# A helical minibinder against RNA polymerase from Bacillales

The target was RNA polymerase from Bacillales, possibly a single domain of it.

Target sequence: MNGVETIPASLATTREARLKWLMQEYGENVFHLVCLTVKSHSLAEDITQNVFIKAYRHLDQFRGEGQIKHWLYKIAMNECKKHFRSWSFRNIFPTVDDHLGNLLDGKATNQVEEEILSRVKRDEIVAYIHSLAPKYRQVILLHYYEDLSIQEVAEILSVSQEVVRTRLHRARKQLRESMSKGVEG

Starting binder: KKLEFLYQFKLFMLIFRIYPDDELREKFKPFYDKLKEALKKFEENDSEVSIKKFIKAFSQFMDSFMEALKK

This is the structural model for those sequences.
Amino acid sequence: MNGVETIPASLATTREARLKWLMQEYGENVFHLVCLTVKSHSLAEDITQNVFIKAYRHLDQFRGEGQIKHWLYKIAMNECKKHFRSWSFRNIFPTVDDHLGNLLDGKATNQVEEEILSRVKRDEIVAYIHSLAPKYRQVILLHYYEDLSIQEVAEILSVSQEVVRTRLHRARKQLRESMSKGVEG
Amino acid sequence: KKLEFLYQFKLFMLIFRIYPDDELREKFKPFYDKLKEALKKFEENDSEVSIKKFIKAFSQFMDSFMEALKK
């Protein structure tokens, strides 16, 4: 992570250049965070695109104060929340598990053996994360995956630090339950 | 390749930090702290040498931790 807190001055002249910089600096990070937050790869692609569309539309409202990463993550988490509420929609469309499997099967590199081993462990980790209730997933990912402080997580999610602490505690408890059941598997 | 590796590293370190066995987690905390420091150096200098050294250290840590879990 380059740790960029503000948009470079050379990018202040055009909105397209500012968007391009944001996507180059944060595009994959936001996509990975969204993939971990929602269960569908195609949904994650759509959400990520919407995140950067909204970032572009509101870029002038960001006055360069605070970290632009936290601002982006707030947009991303809010976009994900919209789909948590619509989760009751029946599974008529493919899930992320189908698309993720195709991605993993189609890759070949000079380090194929090492990457395959990592992919197997990655799928197990992702499954544990996806076993969490959505609100616990968000706090776990921001705090443990993005290594943000409880204060920073609270700011991004617009909740109190006490809510973050409570949700983290409950998220760890749910993960223990999932890991125990997975071992029986 | 660098960003895909960082994604996998961050996922593993998430599991380590939330792993339910507190005694095992505390036993491996010094190794976790060394890996976080190595990650900082890797982010500052992304030469092929630093990448290979970091990947090797991470693989060794992961193998040791996963073997300890089997006990």

All structures and binding outcomes described here were computed predictions, not measurements.

## The first and third helices

Step 1 changed the binder's Phe5 to Leu, Ile18 to Val and Ile55 to Arg. Ile18, closing the first helix, had rested against target Tyr144, Arg172 and Leu175; the other two had no lasting contact. Predicted binding improved greatly, and this design became the running best. Val18 added target Ile140 and a backbone hydrogen bond to Arg176, while Leu5 grazed target Ile116. Arg55, in the third helix, formed a salt bridge and a hydrogen bond with target Glu114, and binder Gln8 and Phe58 also engaged that loop. Recruiting the loop may explain the gain, though no substitution was tested alone.

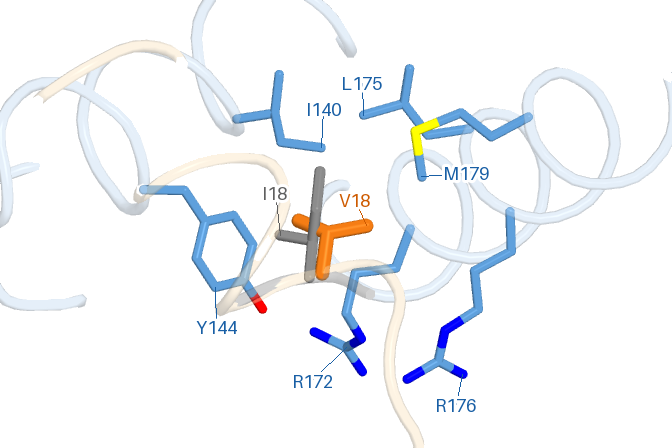
Ile18 to Val beside target Ile140, Tyr144, Arg172 and Leu175, with the old side chain gray, the new one orange and target residues blue. Only one of the repeated predictions is pictured each time, with dashes for its possible hydrogen bonds; some don't hold up in repeat predictions, and the text doesn't count them.

## The start of the first helix

Step 2 combined Leu3 to Ser, Tyr7 to His and Gln8 to Asp. Leu3 had touched target Glu28; Tyr7 had met target His32, Leu36, Leu104, Arg122 and Tyr145; Gln8 had hydrogen-bonded to the backbone of target Ile116 and Leu117. Predicted binding was essentially unchanged, so the running best stayed. Ser3 and His7 hydrogen-bonded to target Glu28 and Tyr145 respectively, and Asp8 paired with target Arg122, perhaps offsetting the lost contacts.

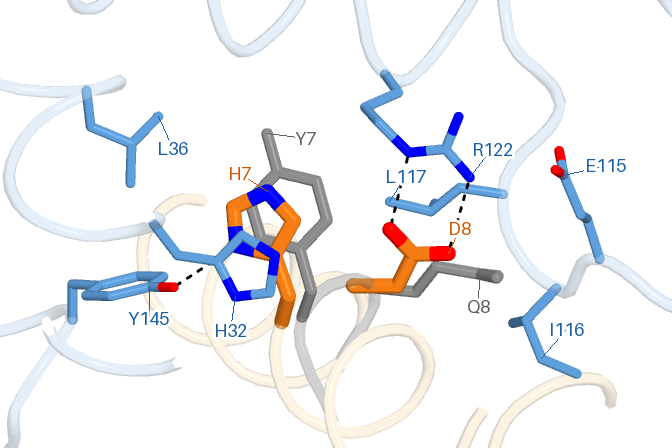
Tyr7 to His and Gln8 to Asp near target His32, Leu117, Arg122 and Tyr145.

In step 3, Glu4 to Asp and Phe12 to Ile accompanied Gln8 to Asp. Glu4 had sat near the like-charged target Asp105, and Phe12 had brushed target Leu117. Again predicted binding was about the same. The binder shifted, Asp8 paired with target Arg122, and binder Arg55 and Phe58 left target Ile116. New contacts, including binder Lys52 with target Glu114, may have compensated.

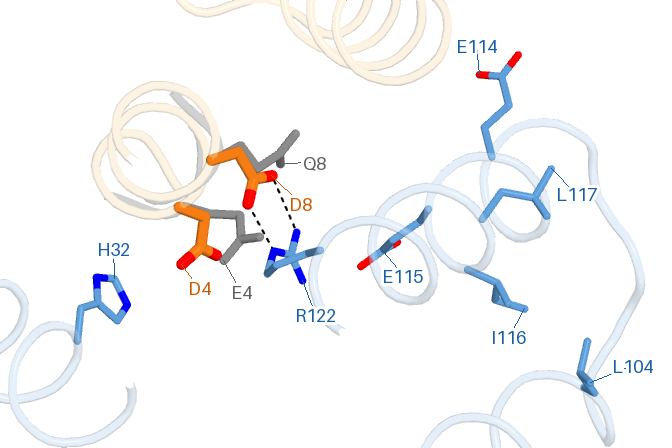
Gln8 to Asp and Glu4 to Asp near target His32, Leu117 and Arg122.

Step 4 made Leu3 to Ala, Gln8 to Ala and Met66 to Phe, replacing residues that touched target Glu28, the Ile116–Leu117 backbone and, faintly, Lys121. Predicted binding held steady. The alanines still reached target Glu28 and Leu117, while Phe66 found no partner. The hydrogen bonds of Gln8 thus appeared dispensable here.

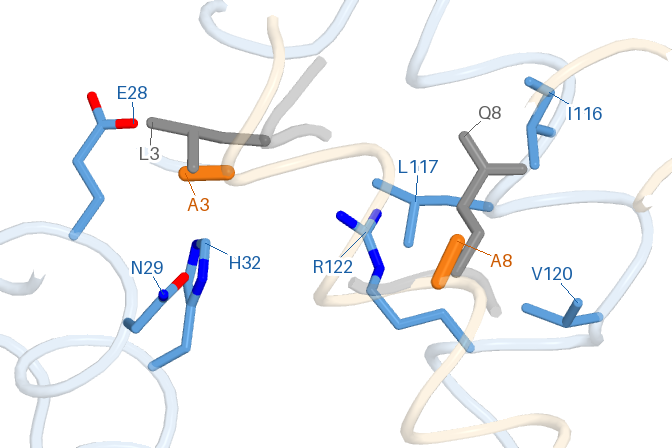
Gln8 to Ala and Leu3 to Ala beside target Leu117 and Glu28.

## The face against target Tyr144 and Tyr145

Step 5 introduced Tyr7 to Met, Leu14 to Asp and Phe58 to Ile. Tyr7 had spanned the target patch around His32, Leu14 had lain against target Tyr144 and Tyr145, and Phe58 against target Ile116. Predicted binding was sharply reduced, and the binder could not be placed reliably. Asp14 was a likely cause, since burying a carboxylate against aromatic rings strips away its water with little in return.

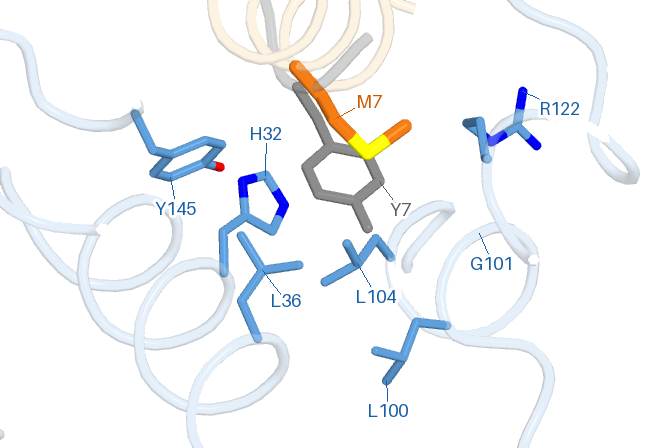
Tyr7 to Met, laid onto the earlier design's pose, near target His32, Leu36 and Tyr145.

Step 6 changed Lys1 to Tyr, Leu5 to Arg and Val18 to Ser. The first two had only grazed target Glu113 and Ile116, whereas Val18 had nestled among target Ile140, Tyr144, Arg172 and Leu175. A large reduction in predicted binding followed, with no dependable arrangement of the complex. A small hydroxyl side chain plausibly suited that largely hydrophobic pocket poorly, though the other substitutions may have contributed.

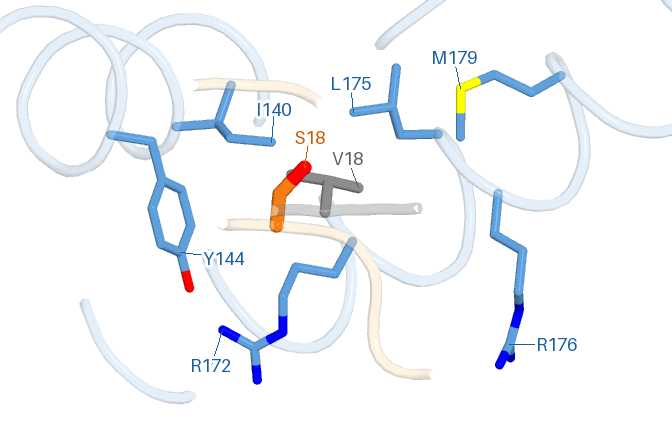
Val18 to Ser among target Ile140, Tyr144, Arg172 and Leu175.

In step 7, Glu4 to Gln and Tyr7 to Leu came with Val18 to Leu, altering the binder's neighbors of target Asp105, His32 and Tyr144 respectively. Predicted binding was reduced. Gln4 removed a like-charge pairing, but Leu7 no longer reached target Leu36 or Arg122, Leu18 lost target Leu175, and binder Arg55 lost its hydrogen bond. Leucine may have matched neither the reach of a ring nor the shape of valine.

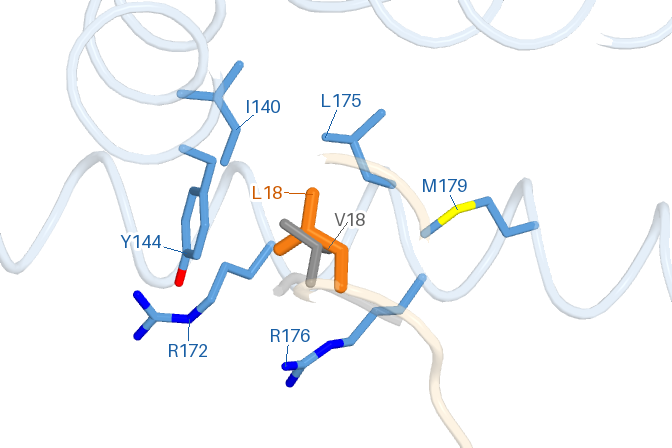
Val18 to Leu among target Ile140, Tyr144, Arg172 and Leu175.

Step 8 made Glu4 to Arg, Pro20 to Tyr and Met62 to Leu. Glu4 had been near target Asp105, Pro20 had skimmed target Arg176, and Met62 had covered target Ile116 and Leu117. The variant showed reduced predicted binding. Arg4 formed no salt bridge, Tyr20 only brushed target Arg172, and Leu62 kept the old contacts. Binder Tyr7 traded target Tyr145 for Asn29 and Arg55 lost its hydrogen bond, indirect changes that may explain the decline.

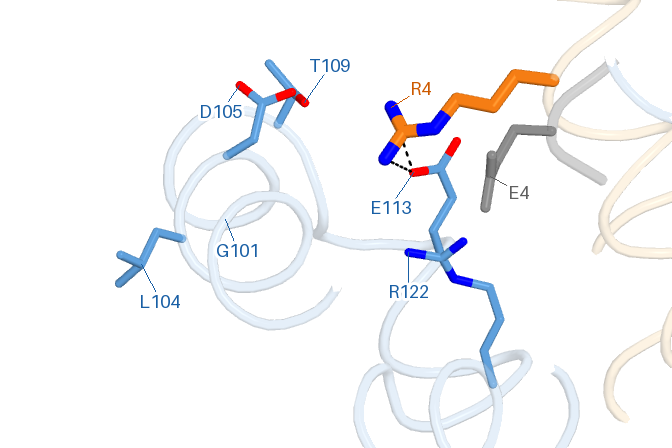
Glu4 to Arg near target Asp105, Thr109 and Glu113.

Step 9 joined Leu14 to Tyr, Arg17 to Lys and Val18 to Ala. All three had touched target Tyr144, and Arg17 had also bonded to the backbone of target His143 and Tyr144 and paired with Asp147. Predicted binding fell. Tyr14 reached target Ile125 and Ile129, but the binder shifted and Ala18 lost target Leu175. Lys17 kept the salt bridge without the backbone bonds, suggesting that charge alone did not replace arginine's branched set of hydrogen-bond donors.

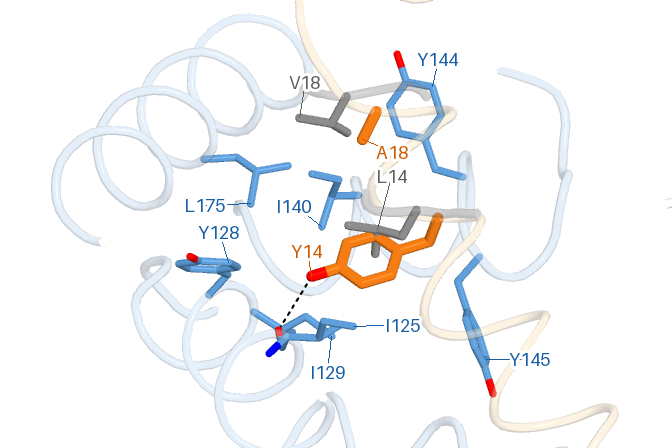
Leu14 to Tyr and Val18 to Ala near target Ile125, Ile140, Tyr144 and Tyr145.

Step 10 tried Tyr7 to Ala, Leu14 to Val and Tyr19 to Phe, at positions facing the target's His32 patch, its paired tyrosines and Met179. Here predicted binding was reduced. Val14 and Phe19 retained their partners and added target Ile129 and Arg176 respectively, but Ala7 kept only faint contacts. The missing ring was the likeliest cost.

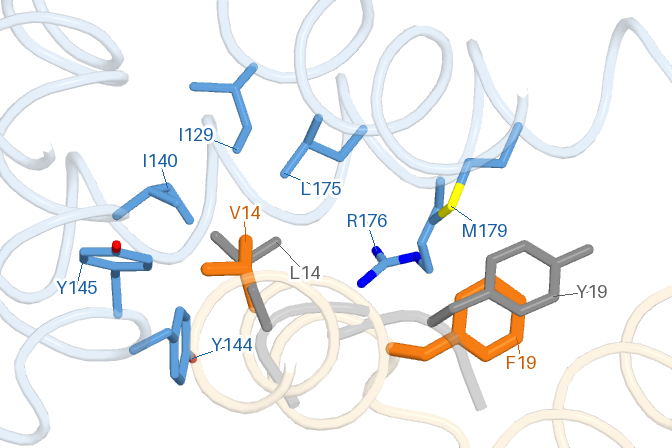
Leu14 to Val and Tyr19 to Phe near target Ile129, Tyr144, Tyr145 and Met179.

## The ends of the binder

Step 11 changed Leu3 to Ser, Leu69 to Ala and Lys70 to Arg. Only Leu3 had a regular partner, target Glu28. Predicted binding improved, and all three substitutions entered the running best. Ser3 hydrogen-bonded to target Glu28, a natural match of hydroxyl and carboxylate, while positions 69 and 70 stayed out of contact and binder Arg55 lost its hydrogen bond. Because Ser3 had also appeared in step 2 without a net gain, the contacts did not fully explain the result.

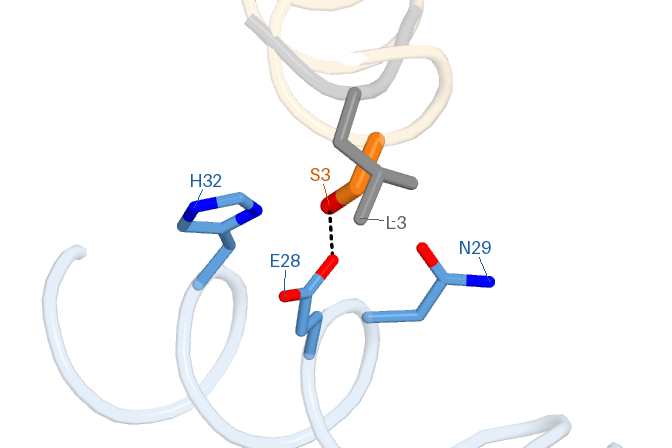
Leu3 to Ser beside target Glu28, Asn29 and His32.

## The hydrophobic center and its charged rim

Step 12 made Leu14 to Gln, Tyr19 to Lys and Lys36 to Asn. Leu14 had met the target's paired tyrosines, Tyr19 had rested on target Met179, and Lys36, in the second helix, had formed a salt bridge with target Asp147. Predicted binding was greatly reduced, leaving the binder's position uncertain. As in step 5, a polar residue at position 14 probably suited the aromatic surface badly, and the loss of Tyr19 may have added to the cost.

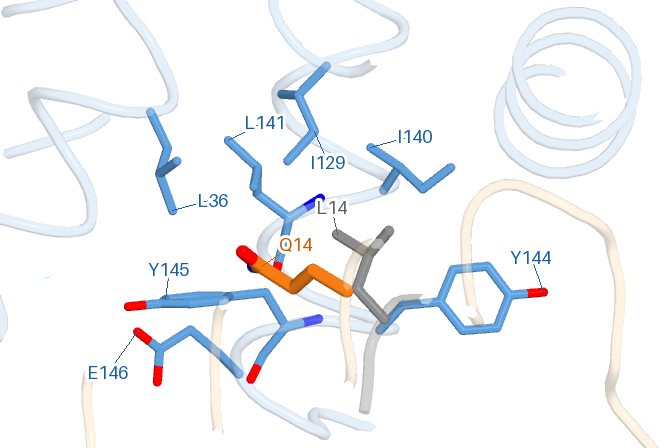
Leu14 to Gln, laid onto the earlier design's pose, near target Tyr144 and Tyr145.

Step 13 combined Tyr7 to His, Gln8 to Ala and Phe58 to Leu. Tyr7 had touched target His32, Leu36 and Tyr145, Gln8 target Leu117, and Phe58 target Ile116. Predicted binding declined. His7 kept its partners, but binder Ala8, Leu58 and Met62 all lost contact with the target loop. Since His7 and Ala8 had each been tolerated in earlier combinations, suspicion fell on Leu58, alone or together with Ala8.

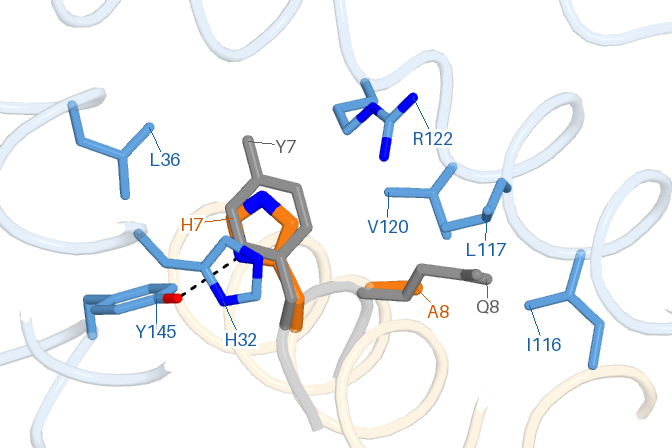
Tyr7 to His and Gln8 to Ala near target His32, Leu36, Leu117 and Tyr145.

Step 14 returned Val18 to Ile and added Lys36 to Met and Ser59 to Ile. The old residues had touched target Tyr144 and Arg172, Asp147, and Ile116 respectively. Predicted binding was about unchanged, and nothing was carried forward. Ile18 met target Tyr144, Leu175 and Met179, Ile59 stayed on target Ile116, and Met36 gave up the salt bridge. Either beta-branched residue therefore seemed acceptable at position 18, and Lys36 replaceable.

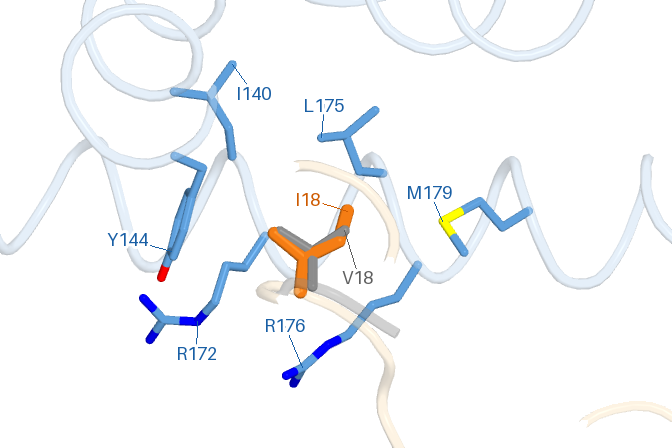
Val18 to Ile among target Tyr144, Arg172, Leu175 and Met179.

In step 15, Lys10 to Glu, Tyr19 to Ser and Lys36 to Glu were made together. The lysines had paired with target Glu146 and Asp147, and Tyr19 had covered target Met179. Predicted binding dropped steeply, and no trustworthy complex emerged. Both glutamates would have faced acidic residues, so repulsion was a likely cause, alongside the lost aromatic ring.

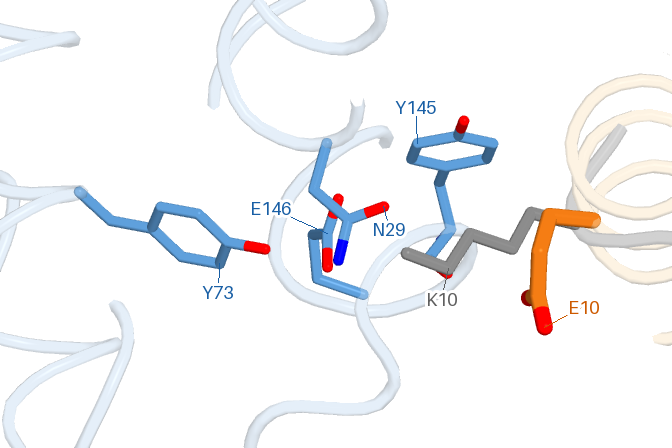
Lys10 to Glu near target Tyr145 and Glu146.

Step 16 changed Ser3 to Tyr, Arg17 to Leu and Pro20 to Trp. Ser3 had bonded to target Glu28, Arg17 to target His143, Tyr144 and Asp147, and Pro20 had leaned on target Arg176. The reduction in predicted binding was large. Trp20 made backbone hydrogen bonds to target Arg172 and Arg176, but the binder shifted and loosened its hold on the target's Ile116–Leu117 loop. Tyr3 lost the hydrogen bond, and Leu17 kept only nonpolar contact with target Tyr144, probably the greater loss.

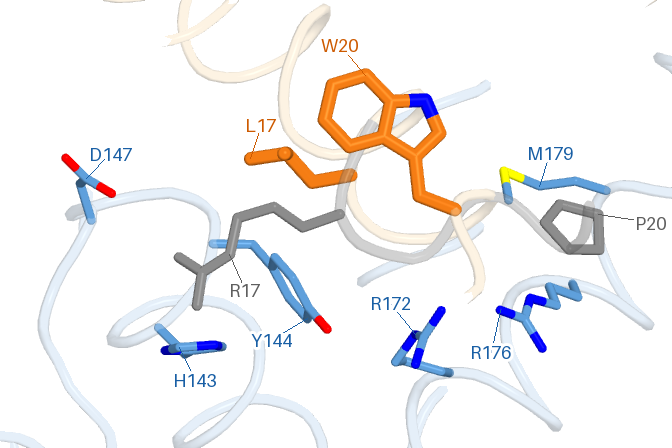
Arg17 to Leu and Pro20 to Trp near target His143, Tyr144, Asp147 and Arg176.

## What the target wants from a binder

The best design overall came from step 11 and carried Ser3, Leu5, Val18, Arg55, Ala69 and Arg70. Its predicted binding was greatly improved over the start, with a confidently modelled interface.

Final binder: KKSELLYQFKLFMLIFRVYPDDELREKFKPFYDKLKEALKKFEENDSEVSIKKFRKAFSQFMDSFMEAARK

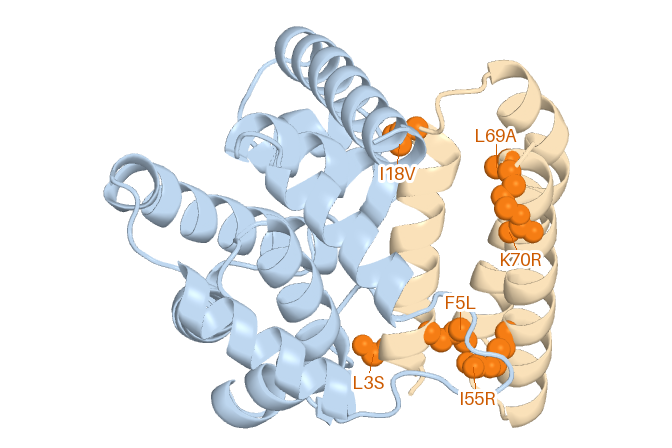
The final complex, with the target pale blue, the binder pale orange and side chains differing from the start as orange spheres.

The predictions favored a hydrophobic stripe along the binder's first helix: a ring at position 7 against target His32, Leu36 and Tyr145, leucine at 14 against the paired tyrosines, and valine or isoleucine at 18. Binder Leu11 and Ile15, never varied, completed the stripe over target Ile125, and an aromatic residue at 19 covered target Met179.

At the rim, they favored binder Lys10 opposite target Glu146 and Arg17 for both target Asp147 and the neighboring backbone. Binder Arg55, Phe58 and Met62 supplied a second contact area around target Ile116. Positions 3, 8 and 36 accepted some variety.

Although substitutions were always tested in groups, the predictions argued against polar residues at binder positions 14, 18 and 19, acids facing target Glu146 and Asp147, bulky aromatics at 20, and removal of Arg17 or the rings at 7 and 58.